# Fitting a minibinder to an HPt domain

The site on this HPt domain-containing protein from Eubacteriales mixes aromatic and aliphatic side chains with polar and charged ones. A binder has to cover the greasy parts while leaving the polar groups with partners or access to water. Here a 72-residue minibinder meets that problem mainly through its second and third helices.

Target: MVDFHKLRELGFDSENAKERFLGSEEFYFSCMKIYIRANDIAKLTELCRACDWENALECVHTMKGSTGNLALYGLYSHYSAMTDLFRSGEPLKAASLLPEAQEMEEKMRSAAGFYSAPEDV

Starting binder: RKLILRLKLTKEEIAAMSKEELLKYFESILEQLAPFGDAKALYAFTSYRQEVLEVKKNPTKDVSVEIIAVDN

A model of the two together, with the target as the first chain:
Amino acid sequence: MVDFHKLRELGFDSENAKERFLGSEEFYFSCMKIYIRANDIAKLTELCRACDWENALECVHTMKGSTGNLALYGLYSHYSAMTDLFRSGEPLKAASLLPEAQEMEEKMRSAAGFYSAPEDV
Amino acid sequence: RKLILRLKLTKEEIAAMSKEELLKYFESILEQLAPFGDAKALYAFTSYRQEVLEVKKNPTKDVSVEIIAVDN
Repeated sequence: MVDFHKLRELGFDSENAKERFLGSEEFYFSCMKIYIRANDIAKLTELCRACDWENALECVHTMKGSTGNLALYGLYSHYSAMTDLFRSGEPLKAASLLPEAQEMEEKMRSAAGFYSAPEDV
Repeated sequence: RKLILRLKLTKEEIAAMSKEELLKYFESILEQLAPFGDAKALYAFTSYRQEVLEVKKNPTKDVSVEIIAVDN
């Protein structure tokens, strides 16, 4: 069961999402499932640990775009800030934002009910 | 396994489609993308969807052609 209260805590904009997804909750959550299954937060984590800043920037920029398109504006704003820091030559400062991103991604997965068996399907 | 999608609706086609027809069109594309679990493909698809919806509301230009390629 989807916890819309938790999604709104992550900056989910329900009216914007309704417009973008033509009023279809099923369509929206099918897209969110793909985002979650791609698991880009794990890829970003590994790239930052390797100090691979160019690929980390590319990864987080994709995450910024995807979360914006899913009306998840808390995540969008967070990844926008990380993107800007990478582009301004402050990659360690960008990487310092990763723990908060991980917490928000876990909350998103919990709110959407996808954390029990994400890799089997 | 490979997927190549060429996503292009003209502004005339978009204007002729109902909300329900657009939804079915987008769902058909998503069904093809879902098995791949690819974040870049999702971003490209959701950006294309948004451009189509903008053209539906204000048909001043055609959508950009979008090619989504996944090699899994």

All structures and changes in binding below come from computation, not from experiment. Each variant is built on the running best, initially the starting binder, and compared with it.

## L30→P and F45→V

Binder L30, in helix 2, packs against target F27, S30, C31 and I34. Binder F45, in helix 3, also touches F27. In which direction do L30→P and F45→V push predicted binding?

Result: Sharply downward. No reliable bound arrangement emerges. Proline may disrupt the helix and valine may leave a cavity, but their effects cannot be separated.

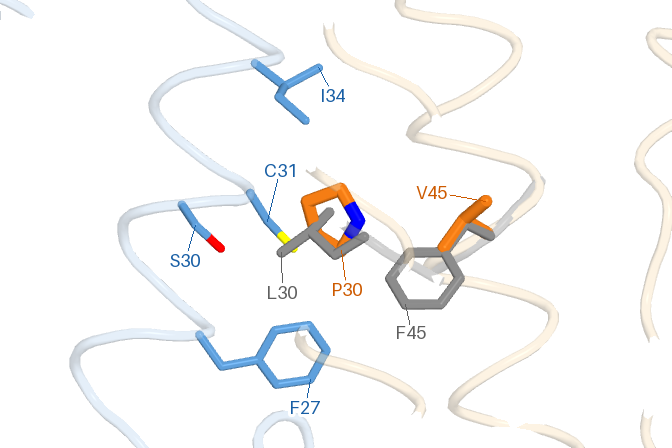
L30→P and F45→V near target F27, S30, C31 and I34, with old side chains gray, new ones orange and target residues blue. These views use one predicted model apiece and draw its polar contacts as dashes; a bond that most other predictions lack is treated as absent in the text.

## A34→I and Y43→S

Binder A34, in helix 2, rests on target I34, while Y43, in helix 3, lies against target T62 and G65. Is the variant with A34→I and Y43→S predicted to bind more tightly than the running best?

Result: No, far less tightly. The binder docks differently. Its new isoleucine meets target C31, I34 and S66, with a backbone hydrogen bond to N69, and the serine only grazes E19 and R20. Either added bulk or the missing ring could be responsible.

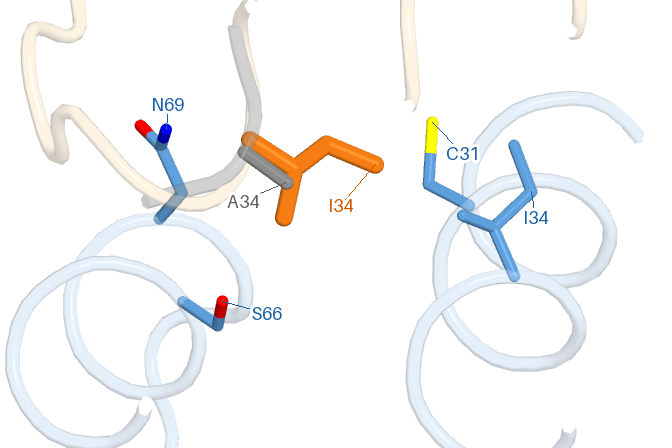
A34→I with target C31, I34, S66 and N69, the old binder laid onto the new pose.

## A34→Q

Binder A34 touches only target I34. Identify the impact of A34→Q on predicted binding strength.

Result: It is essentially unaffected. Glutamine keeps that contact and hydrogen-bonds to the backbone of target S30, while its own backbone bonds to target R37. Binder E27 gains contact with target F27, but binder L30 loses target I34. Gains and losses may cancel, and the running best stands.

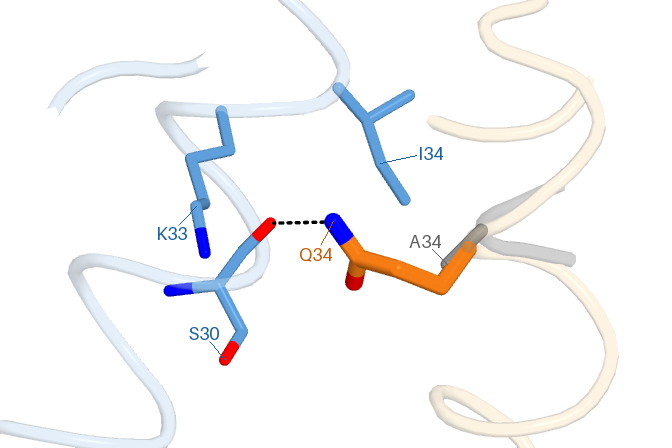
A34→Q beside target S30, K33 and I34.

## S47→P

Binder S47, in helix 3, hydrogen-bonds to target N69. You need a binder predicted to be at least as good as the running best. Does S47→P clear that bar?

Result: No, it falls far short, and the complex cannot be modelled with confidence. Proline lacks both the hydroxyl and the backbone NH, so it probably costs the bond and distorts the helix.

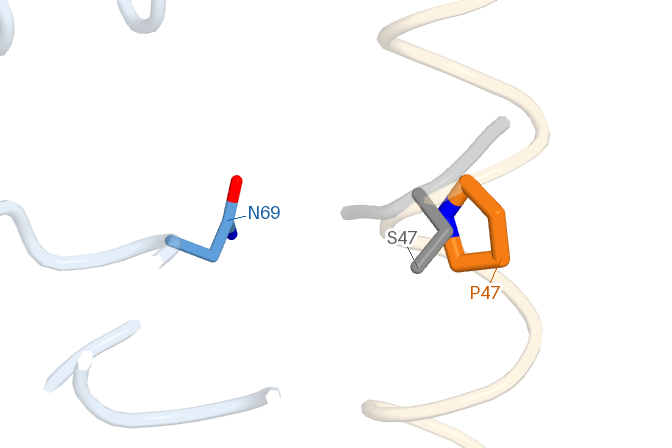
S47→P beside target N69.

## L30→V

Binder L30 spans target F27, S30, C31 and I34. What is the predicted effect of L30→V on binding?

Result: Positive. Valine touches just F27 and S30, and binder E27 now packs against target F27. A shorter hydrophobic side chain may let helix 2 settle more comfortably, despite reaching less of the target. This variant becomes the running best.

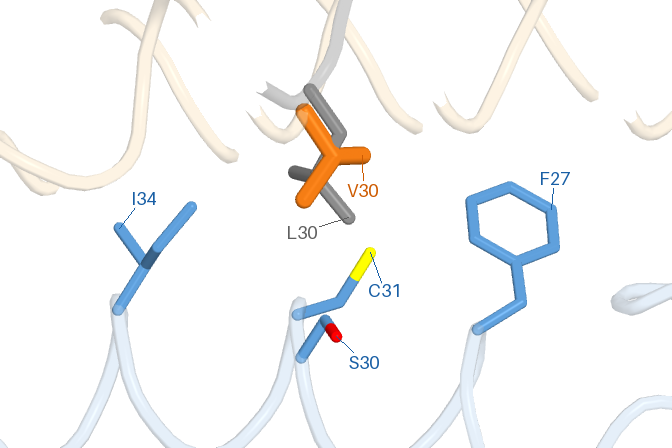
L30→V among target F27, S30, C31 and I34.

## K19→Y and R49→I

Binder K19, in helix 2, touches target L22. Binder R49, in helix 3, packs against target R20, F21 and F27 and hydrogen-bonds to the R20 backbone and to N69, with its positive charge close to that of R20. In which direction do K19→Y and R49→I push predicted binding?

Result: Upward. Tyrosine only brushes target L22, and isoleucine packs against F27. Binder V30 gains target C31, binder T46 gains F21, and binder Q50 moves its hydrogen bond to the R20 backbone. Relief of charge repulsion is plausible, though neither mutation is tested alone. Both carry forward.

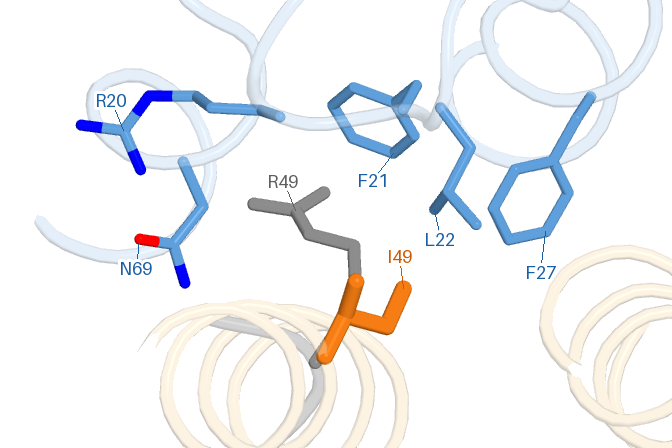
R49→I near target R20, F21, L22, F27 and N69.

## E27→Q

Binder E27, in helix 2, lies against target F27. Is the E27→Q variant predicted to bind more tightly than the running best?

Result: Yes, more tightly. Glutamine makes the same contact, so packing does not explain the gain. A neutral amide may sit better than a carboxylate beside the aromatic ring and the target's acidic E26. The mutation joins the running best.

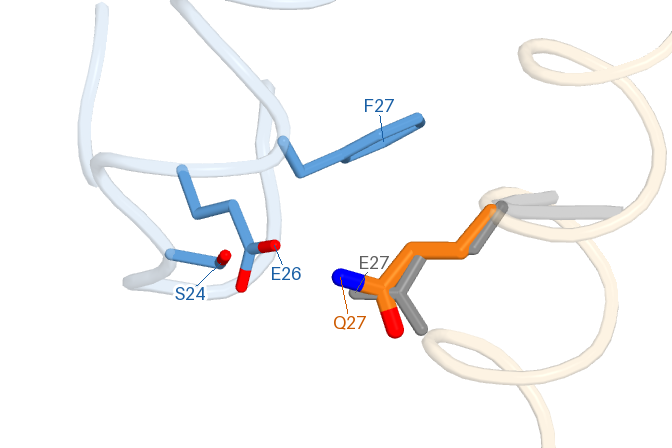
E27→Q beside target S24, E26 and F27.

## T46→I

Binder T46, in helix 3, packs against target F21 and N69 and hydrogen-bonds to N69. Identify the impact of T46→I on predicted binding strength.

Result: It decreases greatly. Isoleucine keeps the packing but cannot make the bond. Binder S47 also loses its bond to N69, and binder Q50 loses its hold on target R20. The small, hydroxyl-bearing threonine seems to position this whole stretch of helix.

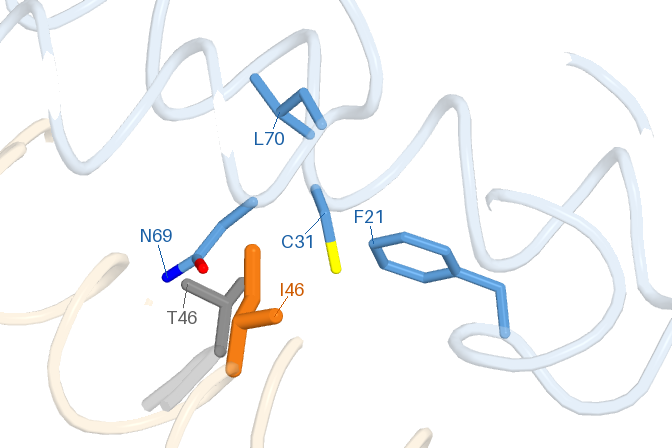
T46→I among target F21, C31, N69 and L70.

## K40→V

In the running best, binder K40 in helix 3 packs against target T62. Does K40→V at least equal the running best in predicted binding?

Result: No, it falls short. Valine hardly reaches T62. Lysine's length probably matters, and so might its charge, which pairs with target E58 in the starting complex.

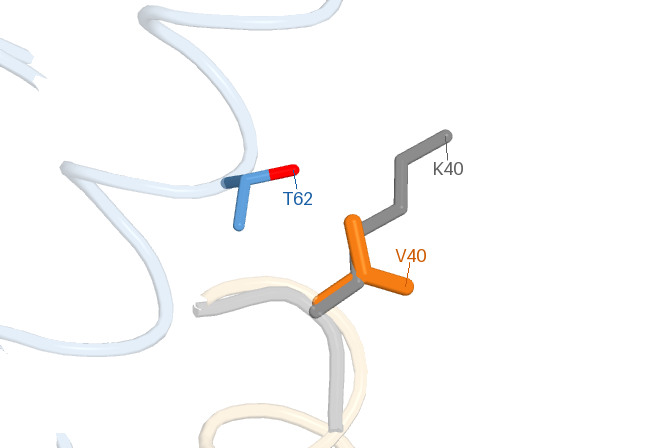
K40→V beside target T62.

## A39→S

Binder A39, at the start of helix 3, skims target A38, D40, T62 and S66. How is A39→S expected to affect binding?

Result: Neutral. Serine hydrogen-bonds to target D40, and its backbone bonds to S66. These bonds may merely replace ones to water. Alanine stays.

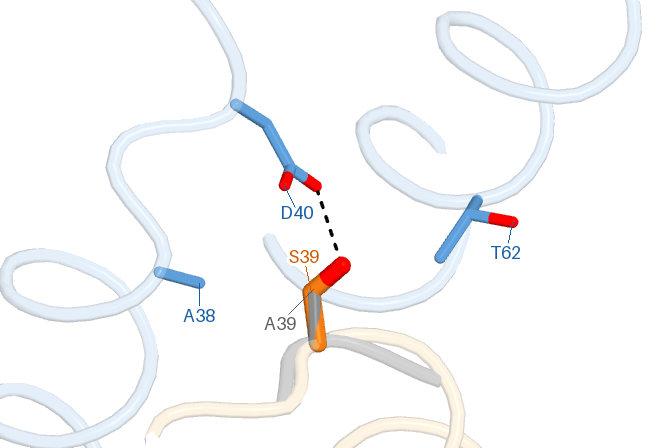
A39→S near target A38, D40 and T62.

## I49→A

Binder I49 packs against target F27. In which direction does I49→A push predicted binding?

Result: Downward. Alanine makes no lasting target contact. Binder Y19 gains target L22, but binder V30 loses C31 and binder T46 loses F21. Since alanine is also uncharged, isoleucine appears to supply useful hydrophobic bulk beyond simply replacing arginine's charge.

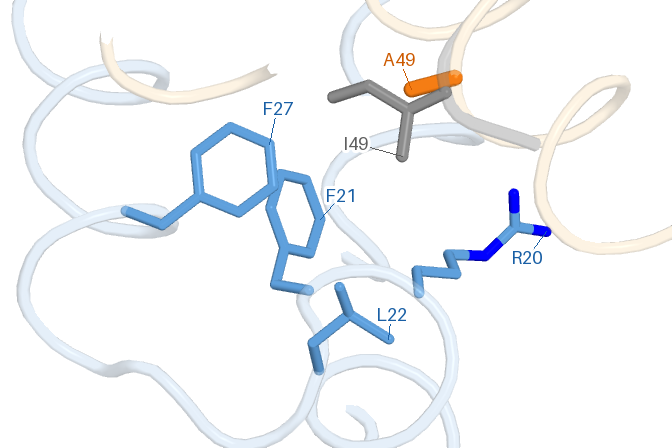
I49→A near target R20, F21, L22 and F27.

## Y19→D and F26→T

In helix 2, binder Y19 brushes target L22, and binder F26 covers target L22 and F27. Is the variant with Y19→D and F26→T predicted to bind more tightly than the running best?

Result: No, less tightly. Aspartate has no stable contact, and threonine keeps only F27. Binder L22 gains target L22, but binder Q27 loses F27 and binder V30 loses S30 and C31. Thinner hydrophobic cover is a likely cause, though either mutation may contribute.

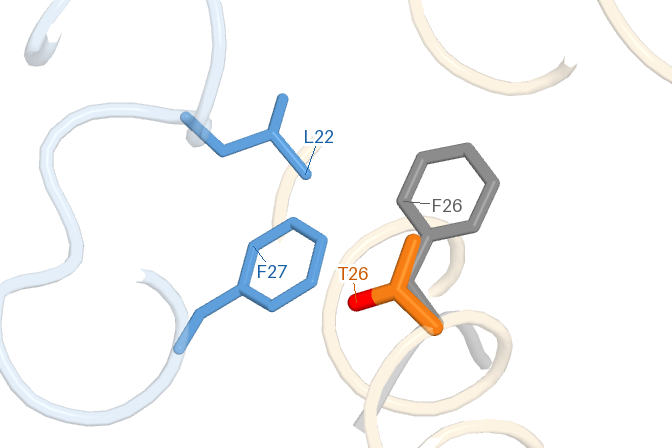
F26→T beside target L22 and F27.

## L22→W

The binder's L22, in helix 2, makes only glancing contact with the target's L22. Identify the impact of L22→W on predicted binding strength.

Result: It decreases. Tryptophan packs against target L22, as does binder Y19, which also hydrogen-bonds to that residue's backbone. The added contacts do not account for the decline; perhaps the large ring strains the binder's own packing.

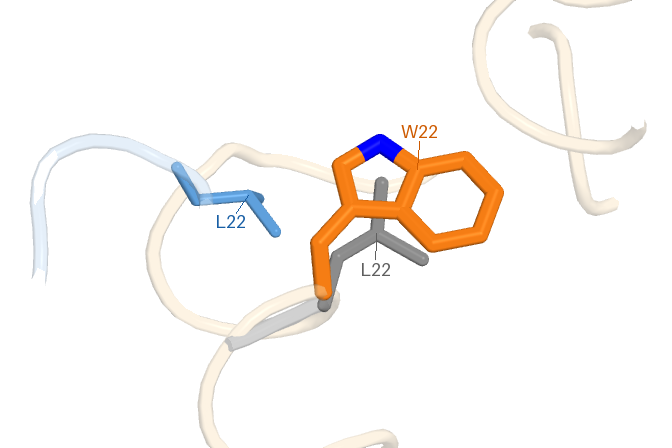
Binder L22→W beside target L22.

## A39→I

Binder A39 lightly touches target A38, D40, T62 and S66. You want predicted binding no weaker than that of the running best. Does A39→I clear that bar?

Result: No, it falls short. Isoleucine packs against target Y35, D40, T62, M63 and S66. A spot that accepts serine may be too cramped for a branched side chain, which could also shield the charged D40 from water.

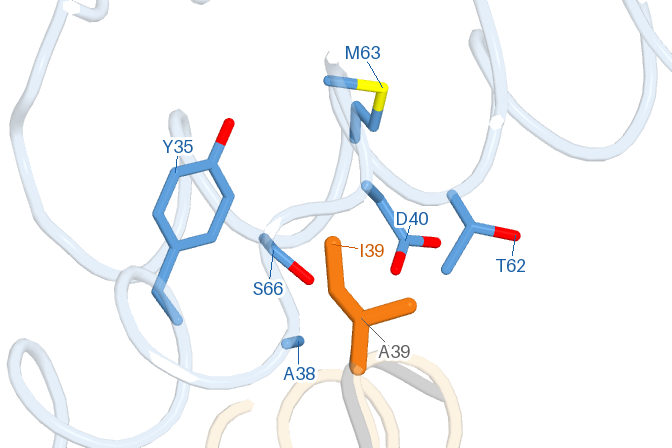
A39→I among target Y35, A38, D40, T62, M63 and S66.

## L23→Y and A39→T

Binder L23, in helix 2, packs against target L22, S24 and F27, while binder A39 skims the area around target D40. What is the predicted effect of L23→Y and A39→T on binding?

Result: Negative. Tyrosine keeps leucine's contacts and hydrogen-bonds to S24. Threonine packs against target Y35, D40 and T62, bonding to D40 and, through its backbone, to S66. However, binder Q27 loses target F27 and binder A34 loses target I34. Extra bulk at either position may lift helix 2.

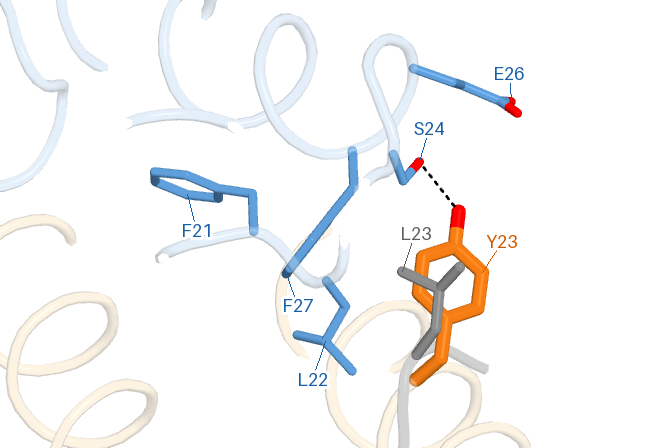
L23→Y near target F21, L22, S24, E26 and F27.

## F26→A and D38→Q

Binder F26 covers target L22 and F27. Binder D38, in the loop before helix 3, grazes target I34 and A38. In which direction do F26→A and D38→Q push predicted binding?

Result: Steeply downward. Glutamine packs against target A38 and D40, but alanine has no persistent contact, and binder V30 loses target C31. Uncovering the hydrophobic patch is the likelier cause, although the loop mutation cannot be excluded.

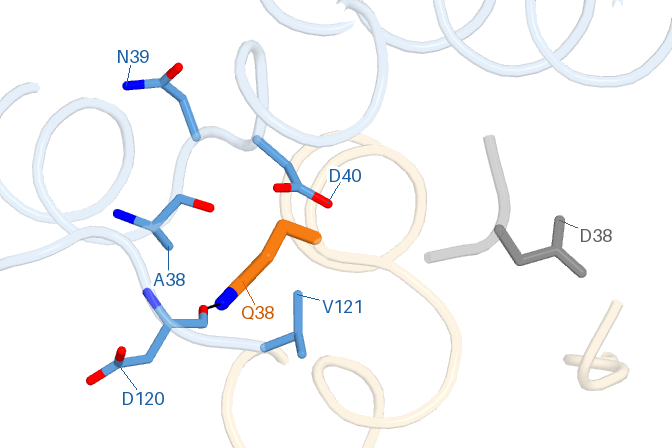
D38→Q near target A38, N39 and D40, the old binder laid onto the new pose.

## F26→L

Binder F26 lies across target L22 and F27. Is the F26→L variant predicted to bind more tightly than the running best?

Result: No, about as tightly. Leucine reaches both residues, and binder Y19 and L22 now pack against target L22. This suggests the position needs a sizeable hydrophobic group, though not necessarily a ring. Phenylalanine stays.

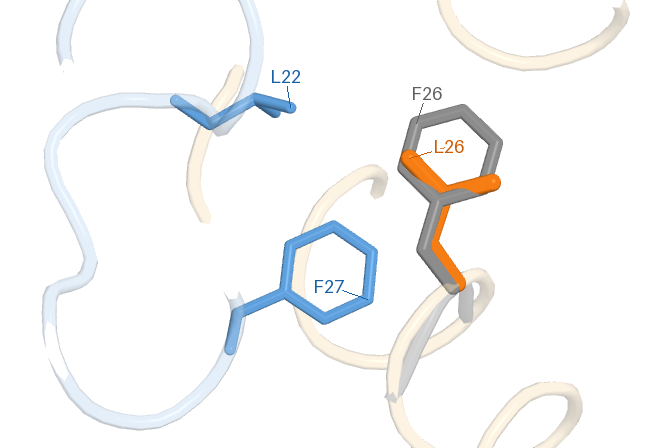
F26→L beside target L22 and F27.

## L33→Y

Binder L33, in helix 2, just reaches target I34. Identify the impact of L33→Y on predicted binding strength.

Result: It decreases. Tyrosine packs against I34, but binder V30 loses target S30 and C31. The ring may prop the helix away from the surface.

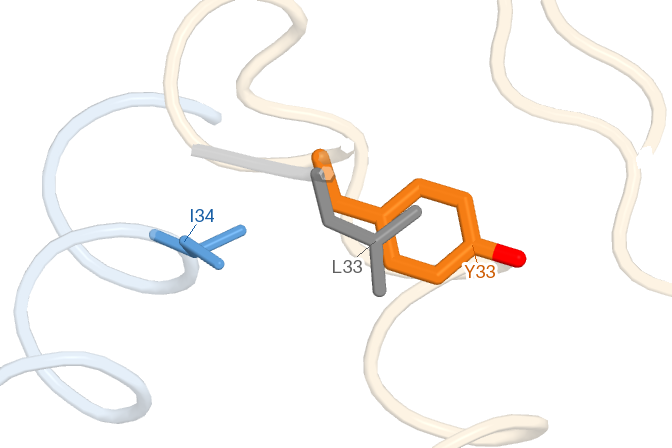
L33→Y beside target I34.

## The final design

The best design overall carries K19→Y, E27→Q, L30→V and R49→I. Its interface is modelled with confidence, and its predicted binding is far better than that of the starting binder.

Final binder: RKLILRLKLTKEEIAAMSYEELLKYFQSIVEQLAPFGDAKALYAFTSYIQEVLEVKKNPTKDVSVEIIAVDN

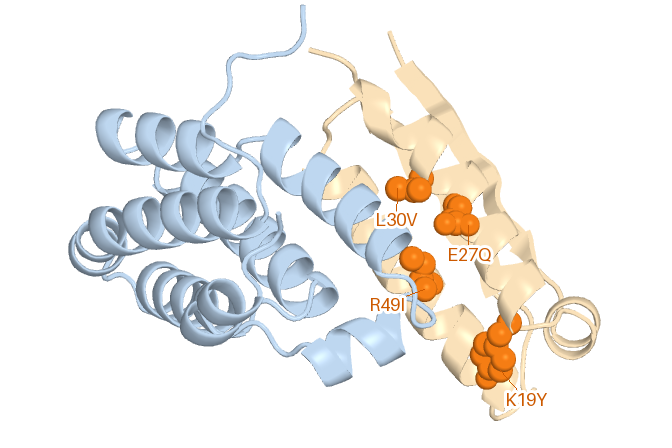
The whole final complex, with the target pale blue, the binder pale orange and side chains that differ from the start as orange spheres.

## What this target wants from a binder

The predictions favor close hydrophobic cover of target F27 and its neighbors, supplied by binder L23, F26, V30, F45 and I49. Position 26 accepts phenylalanine or leucine, position 30 prefers valine to leucine, and position 49 prefers isoleucine to alanine. Beside them, neutral glutamine is favored over glutamate at position 27. Binder A34, L42, Y43 and L53 extend the packing, although the last three are never mutated alone.

On the polar side, the models favor threonine at binder position 46 and serine at 47, both bonding to target N69. Binder Q50 bonds to the target's R20 backbone, and the long K40 reaches target T62. Position 39 does best when small, as alanine or serine.

The predictions argue against proline in the contacting helices, loss of the hydroxyl at position 46, large aromatics at binder positions 22 and 33, and possibly positive charge near target R20. Extra contacts alone do not bring better predicted binding, especially when they cost contacts elsewhere.